# Mutating a minibinder against a DUF2750 domain-containing protein

Target, a DUF2750 domain-containing protein from Archangiaceae: MEREQNQERIEAVLRLPAARRYAYFLQRVTESGEVWGLDGEGWALALDDAGRDVLPLWPAPEFAELCATRLWSGFKPRAIPLQELLESVLPQLEQEGMPVGIFFTPQGQGHPASARELIDALRSARGPLA

Starting minibinder, 68 residues: GYSITVEVNERRGLVRAVVVDLDAPPNLYPASERTVRLIRPFRPGETAEEAYAAMYARARELIEELEQ

Computed backbone of the complex, before any changes:
Amino acid sequence: MEREQNQERIEAVLRLPAARRYAYFLQRVTESGEVWGLDGEGWALALDDAGRDVLPLWPAPEFAELCATRLWSGFKPRAIPLQELLESVLPQLEQEGMPVGIFFTPQGQGHPASARELIDALRSARGPLA
Amino acid sequence: GYSITVEVNERRGLVRAVVVDLDAPPNLYPASERTVRLIRPFRPGETAEEAYAAMYARARELIEELEQ
Repeated sequence: MEREQNQERIEAVLRLPAARRYAYFLQRVTESGEVWGLDGEGWALALDDAGRDVLPLWPAPEFAELCATRLWSGFKPRAIPLQELLESVLPQLEQEGMPVGIFFTPQGQGHPASARELIDALRSARGPLA
Repeated sequence: GYSITVEVNERRGLVRAVVVDLDAPPNLYPASERTVRLIRPFRPGETAEEAYAAMYARARELIEELEQ
């Protein structure tokens, strides 16, 4: 019963449009304090329509795990603490000019954002005192 | 077949790999259908030469997993 209800929640989230999955990501990450990528002795990267490397990020490991198929089958979910993301990872991506892709699904692209845009969105979602 | 490209950015301390499946048709979605792409910082004490060699070896392991 609990497993079936959890699966229904996962499937409902996966069916959301990318903008809604982005909003879900911001809420979930500010609540949990962690973000997820796919790691395999290096972070898996996607490719955008312009041919740029994109760092895919997920709000929870179960969503990242669903995408660890085919060419990404050699990767596993790994957490990035939110503070490390904001203070280290995203600033380095900004310097590299590498955008992020928020909440890929097996059927859909992630929501695109620059590193700076994501920093600003996460700080706004946390509020001034958090 | 596959091709492997490894790039080291010594100033930033980053190593990146791209593995391309040369026999797969191009596919815009999912982005991972034709390539495996990954990036990491240098490990503590790792030189640029060591980072290159380690990433190249990792790329070969990824190819072996795909060929299973």

The binder's third strand pairs with the target backbone at Trp43 and Leu45. Around this pairing the target presents a glycine-rich loop bearing Glu41, a hydrophobic patch at Leu71 and Phe75, and the acidic Asp53 and Glu96.

All structures and binding effects here are computed, not measured. Each trial mutates the parent, the best design so far.

## Trial 1: asparagine 9 to aspartate

This mutation is predicted to impair binding. On the binder's first strand, Asn9 only grazes target Glu96, and aspartate puts a negative charge beside that carboxylate. Repulsion may explain why binder Arg12 and Leu14 lose their packing against target Gln95 and Gln92.

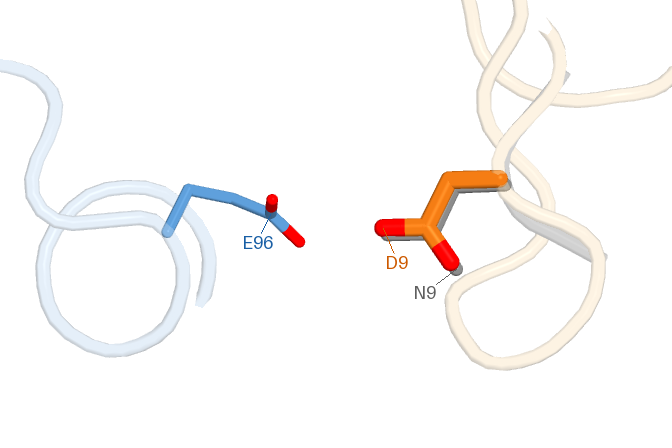
Asparagine 9 to aspartate near target Glu96, with the old side chain gray, the new one orange and the target blue. Dashes in these pictures mark polar contacts in a single prediction; the text goes by what most predictions agree on, which may be fewer bonds.

## Trial 2: leucine 38 to valine

Valine is predicted to be very harmful. Like leucine, it rests on target Gly42 and Phe75 from the third strand, but binder Arg12 and Leu14 lose packing against the target helix. The shorter, beta-branched side chain may seat the strand differently.

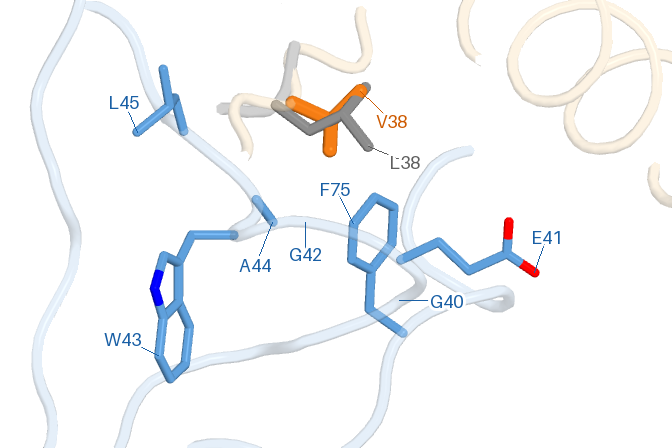
Leucine 38 to valine, with target Gly40 through Leu45 and Phe75.

## Trial 3: arginine 16 to asparagine

Binding is predicted to suffer greatly. Arg16, on the binder's second strand, forms a salt bridge with target Asp53, whereas asparagine finds no lasting partner. It probably lacks both the reach and the charge.

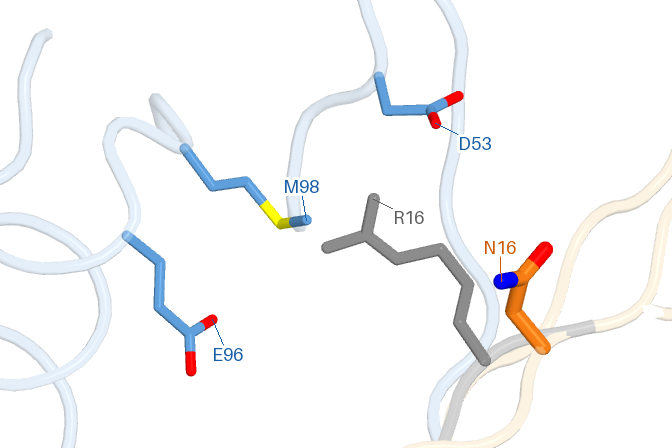
Arginine 16 to asparagine, with target Asp53, Glu96 and Met98.

## Trial 4: valine 36 to isoleucine

Isoleucine is predicted to improve binding, and this design becomes the parent. Both side chains reach from the third strand to target Leu71 and Phe75, and the extra carbon plausibly covers this patch better. The gain comes although binder Glu33 loses its salt bridge to target Arg70.

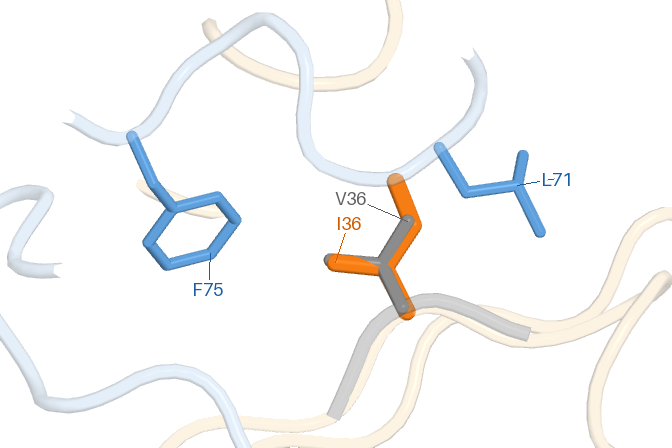
Valine 36 to isoleucine beside target Leu71 and Phe75.

## Trial 5: threonine 35 to serine

This mutation is predicted to be harmless but no help, so the parent stays. Binder Thr35, on the third strand, brushes target Leu47 and Leu71, while serine brushes only the latter. The missing methyl group seems to matter little.

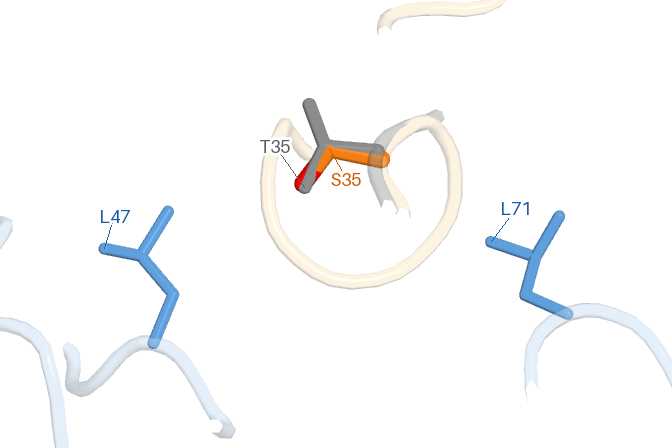
Threonine 35 to serine, with target Leu47 and Leu71.

## Trial 6: isoleucine 36 to methionine, methionine 55 to glutamate, glutamate 61 to glutamine

Together these are predicted to impair binding severely. Binder Met36 keeps the hydrophobic patch and adds target Trp72, while binder helix positions 55 and 61 lose touch with target Glu41. The binder shifts, making new contacts but giving up packing on target Glu41, Gly42 and Glu96. Methionine's length or the new negative charge could be responsible.

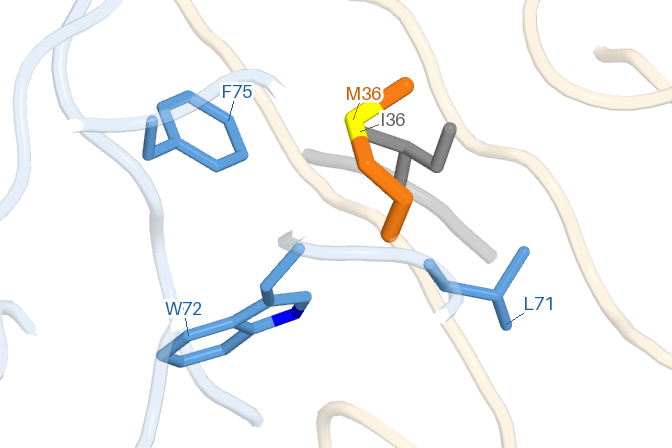
Isoleucine 36 to methionine, with target Leu71, Trp72 and Phe75.

## Trial 7: leucine 14 to arginine, glutamate 33 to leucine, isoleucine 39 to leucine

The combination is predicted to be very harmful. On the binder's second strand, Arg14 replaces leucine's plain packing with a hydrogen bond to target Gln92 and packing plus a salt bridge at target Glu96. Binder Arg12 loses its own bridge there, suggesting competition. Binder Leu33 stays peripheral and Leu39 keeps isoleucine's contacts, but Arg40 leaves target Gly42 and binder Arg58 loses its bond to target Gly74. No single mutation can be blamed.

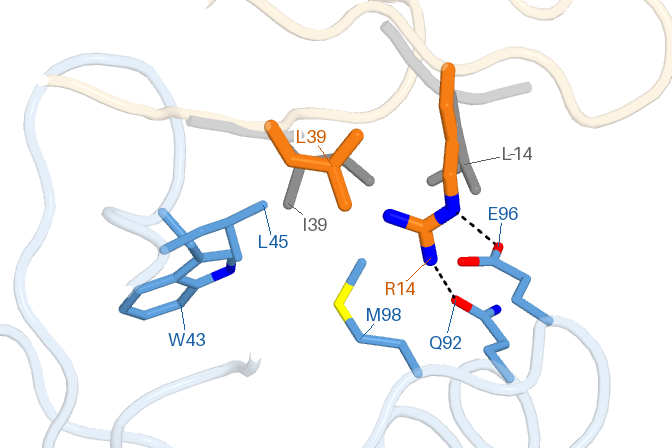
Isoleucine 39 to leucine and leucine 14 to arginine, with target Trp43, Leu45, Gln92 and Glu96.

## Trial 8: isoleucine 36 to serine

Serine is predicted to impair binding sharply. It trades packing on target Leu71 and Phe75 for a hydrogen bond to the Leu71 backbone. Neither this bond nor the restored bridge from binder Glu33 to target Arg70 appears to repay the lost hydrophobic contact.

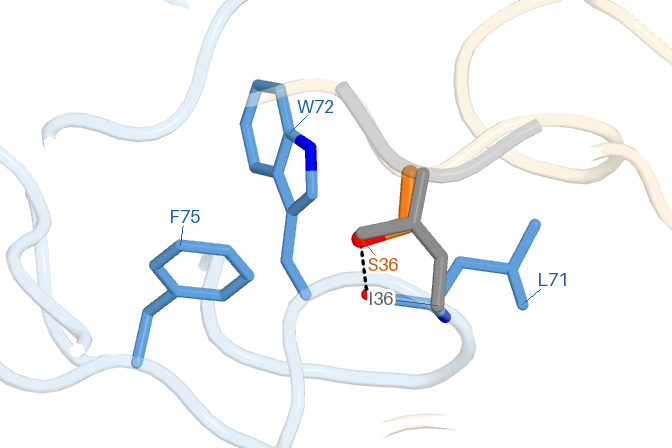
Isoleucine 36 to serine, with target Leu71, Trp72 and Phe75.

## Trial 9: arginine 16 to isoleucine, glutamate 61 to glutamine, leucine 62 to tryptophan

This set is predicted to do great harm. On the binder helix, Trp62 keeps leucine's contacts with target Gly74 and Phe75 and spreads to Gly40, Leu71 and Trp72. Binder Gln61 removes a like charge near target Glu41. However, binder Arg58 loses target Gly74, and binder Ile16 cannot bridge to target Asp53. Trial 3 suggests that losing this bridge could suffice.

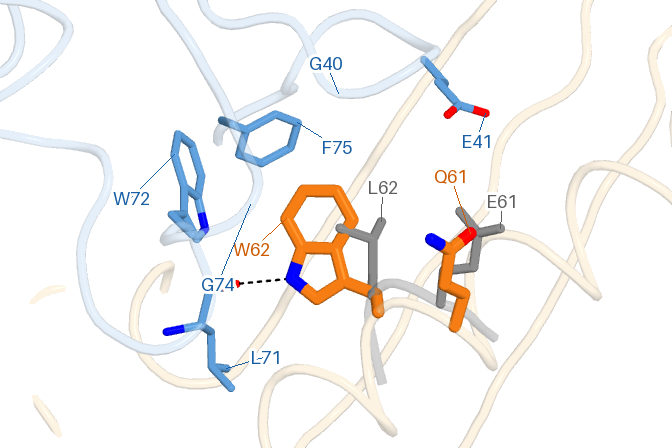
Leucine 62 to tryptophan and glutamate 61 to glutamine, with target Glu41, Trp72, Gly74 and Phe75.

## Trial 10: asparagine 27 to leucine

Predicted binding is essentially unchanged, and the parent is kept. Neither side chain in this binder loop makes lasting contact with the target.

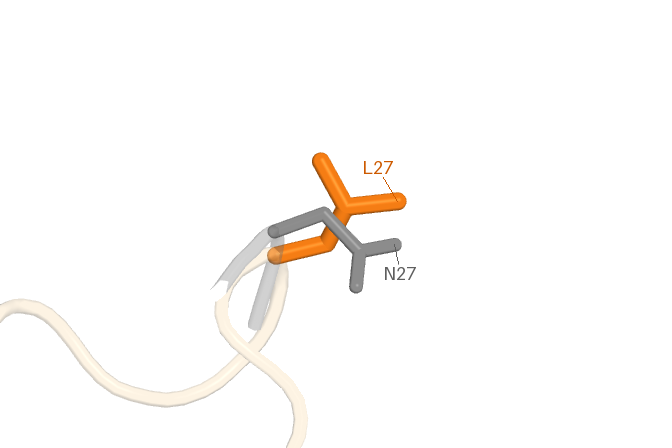
Asparagine 27 to leucine, with no target residue close enough to draw.

## Trial 11: glutamate 33 to lysine

The charge reversal is predicted to be neutral and is not carried forward. Binder Glu33 skims target Arg70 and Leu71 from a loop, and lysine skims only Leu71. Charge seems unimportant at this edge.

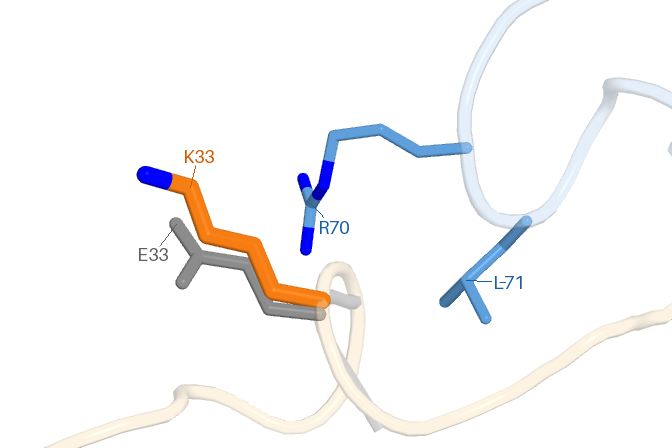
Glutamate 33 to lysine near target Arg70 and Leu71.

## Trial 12: threonine 35 to valine, isoleucine 36 to valine, arginine 58 to asparagine

These mutations are predicted to impair binding. Binder Val35 remains marginal, and Val36 undoes the helpful change of trial 4. On the binder helix, Arg58 bonds to the backbone of target Gly40 and Gly74, spanning two loops, whereas asparagine reaches only Gly40 and Glu41. Both the reversion and the shorter reach may contribute.

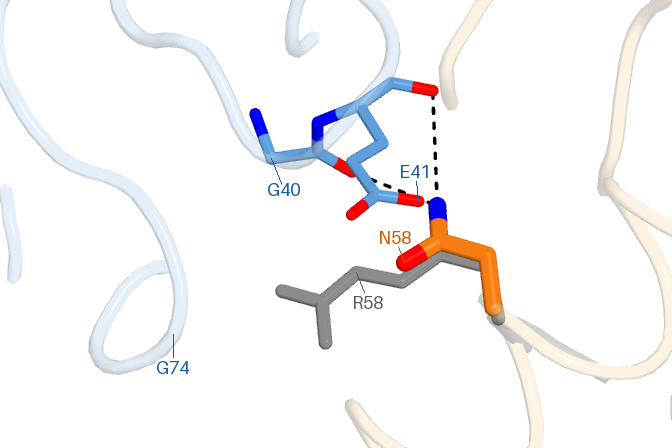
Arginine 58 to asparagine, with target Gly40, Glu41 and Gly74.

## Trial 13: proline 25 to aspartate, alanine 31 to glutamate, leucine 38 to phenylalanine

This set is predicted to be helpful, and all three mutations enter the parent. In the binder's loop, position 25 stays clear of the target, while Glu31 packs against target Leu47, which alanine only grazes. Binder Phe38 keeps leucine's partners, target Gly42 and Phe75, though binder Arg37 loses its packing on target Leu45. A flat ring may suit a surface of glycine and phenylalanine, but its share of the gain is not isolated.

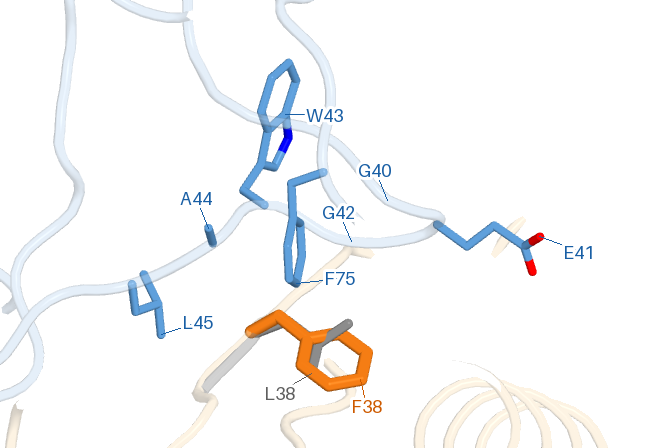
Leucine 38 to phenylalanine, with target Gly40 through Leu45 and Phe75.

## Trial 14: glutamate 31 to lysine, isoleucine 39 to tyrosine, leucine 62 to arginine

The trio is predicted to be harmful. Binder Lys31 still lies against target Leu47, and binder Tyr39 keeps isoleucine's contacts while adding packing on target Trp43. Binder Arg62 bonds to the backbone of target Leu71 but gives up leucine's contact with target Phe75. Uncovering that ring is one plausible cost.

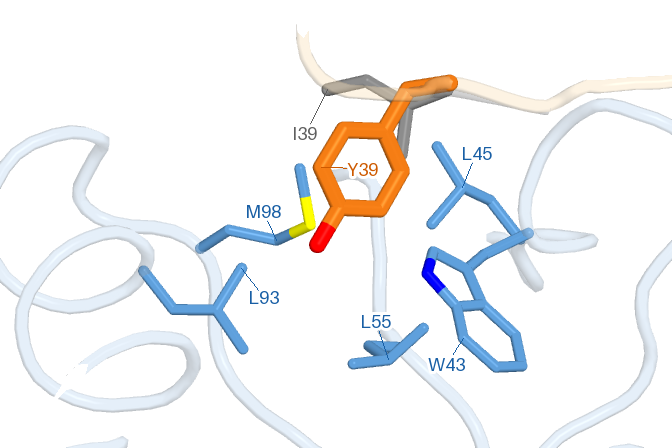
Isoleucine 39 to tyrosine, with target Trp43, Leu45, Leu55, Leu93 and Met98.

## Trial 15: arginine 37 to tryptophan, isoleucine 39 to tryptophan, methionine 55 to arginine

Together these are predicted to impair binding severely. In the parent, Arg37 and Ile39 make the backbone pairing, Arg37 also bridges to target Asp53, and binder Met55 grazes target Glu41. The mutant cannot be placed reliably on the target, so its contacts are unknown. Two bulky rings may obstruct the pairing.

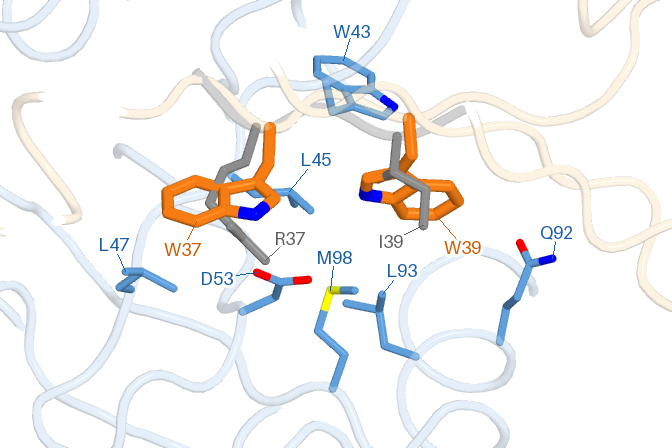
Arginine 37 and isoleucine 39 to tryptophan, with target Trp43, Leu45, Leu47 and Asp53.

## Trial 16: valine 6 to isoleucine, methionine 55 to arginine, glutamate 64 to alanine

This combination is predicted to be harmful. Binder positions 6 and 64 stay off the interface, while Arg55 gains a hydrogen bond to the backbone of target Glu41. Binder Arg37 regains packing on target Leu45, but binder Leu14 and Phe38 lose target Gln92 and Gly42. The contacts do not reveal which mutation is responsible.

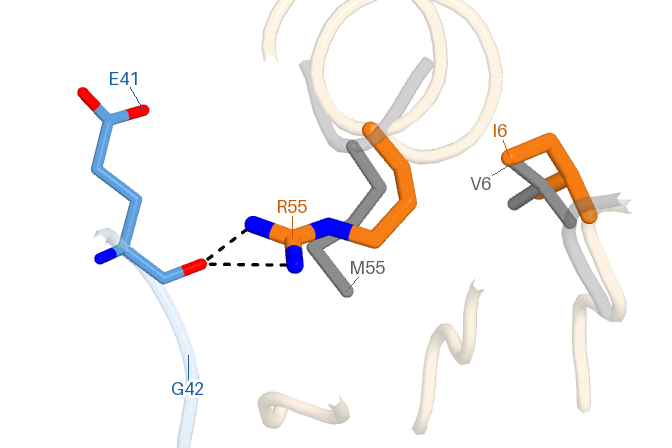
Methionine 55 to arginine and valine 6 to isoleucine, with target Glu41 and Gly42.

## The resulting design

The best design comes from trial 13: GYSITVEVNERRGLVRAVVVDLDADPNLYPESERTIRFIRPFRPGETAEEAYAAMYARARELIEELEQ

It carries Asp25, Glu31, Ile36 and Phe38. Its interface is modelled with confidence, and it is predicted to bind far better than the start.

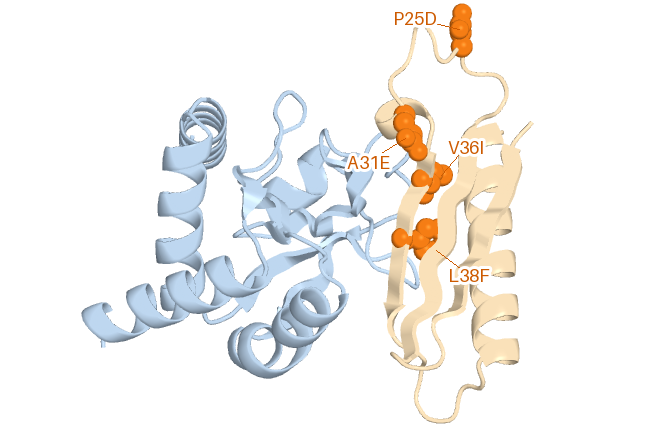
The final complex, with the target pale blue, the binder pale orange and the mutated side chains as orange spheres.

## What this target wants

The predictions favor a binder strand whose residues 37 and 39 pair with the backbone of target Leu45 and Trp43, with hydrophobic cover over target Leu71 and Phe75. On the binder, that cover comes from isoleucine at 36, phenylalanine or leucine at 38, and leucines at 62 and 66.

Around this core they favor long, positive binder side chains: Arg16 and Arg37 for target Asp53, Arg12 for target Glu96, and Arg58 for the backbone of target Gly40 and Gly74. Of these, only Arg16 is tested alone. Binder Leu14 adds packing on the target helix, which several poorer variants weaken.

The predictions disfavor smaller side chains at binder positions 36 and 38, losing Arg16, and an acid beside target Glu96. Less certainly, they disfavor paired tryptophans at binder positions 37 and 39 and arginine at 14 or 62. Positions 27, 33 and 35 tolerate the single mutations tried. A new hydrogen bond is not expected to make up for uncovering the hydrophobic patch.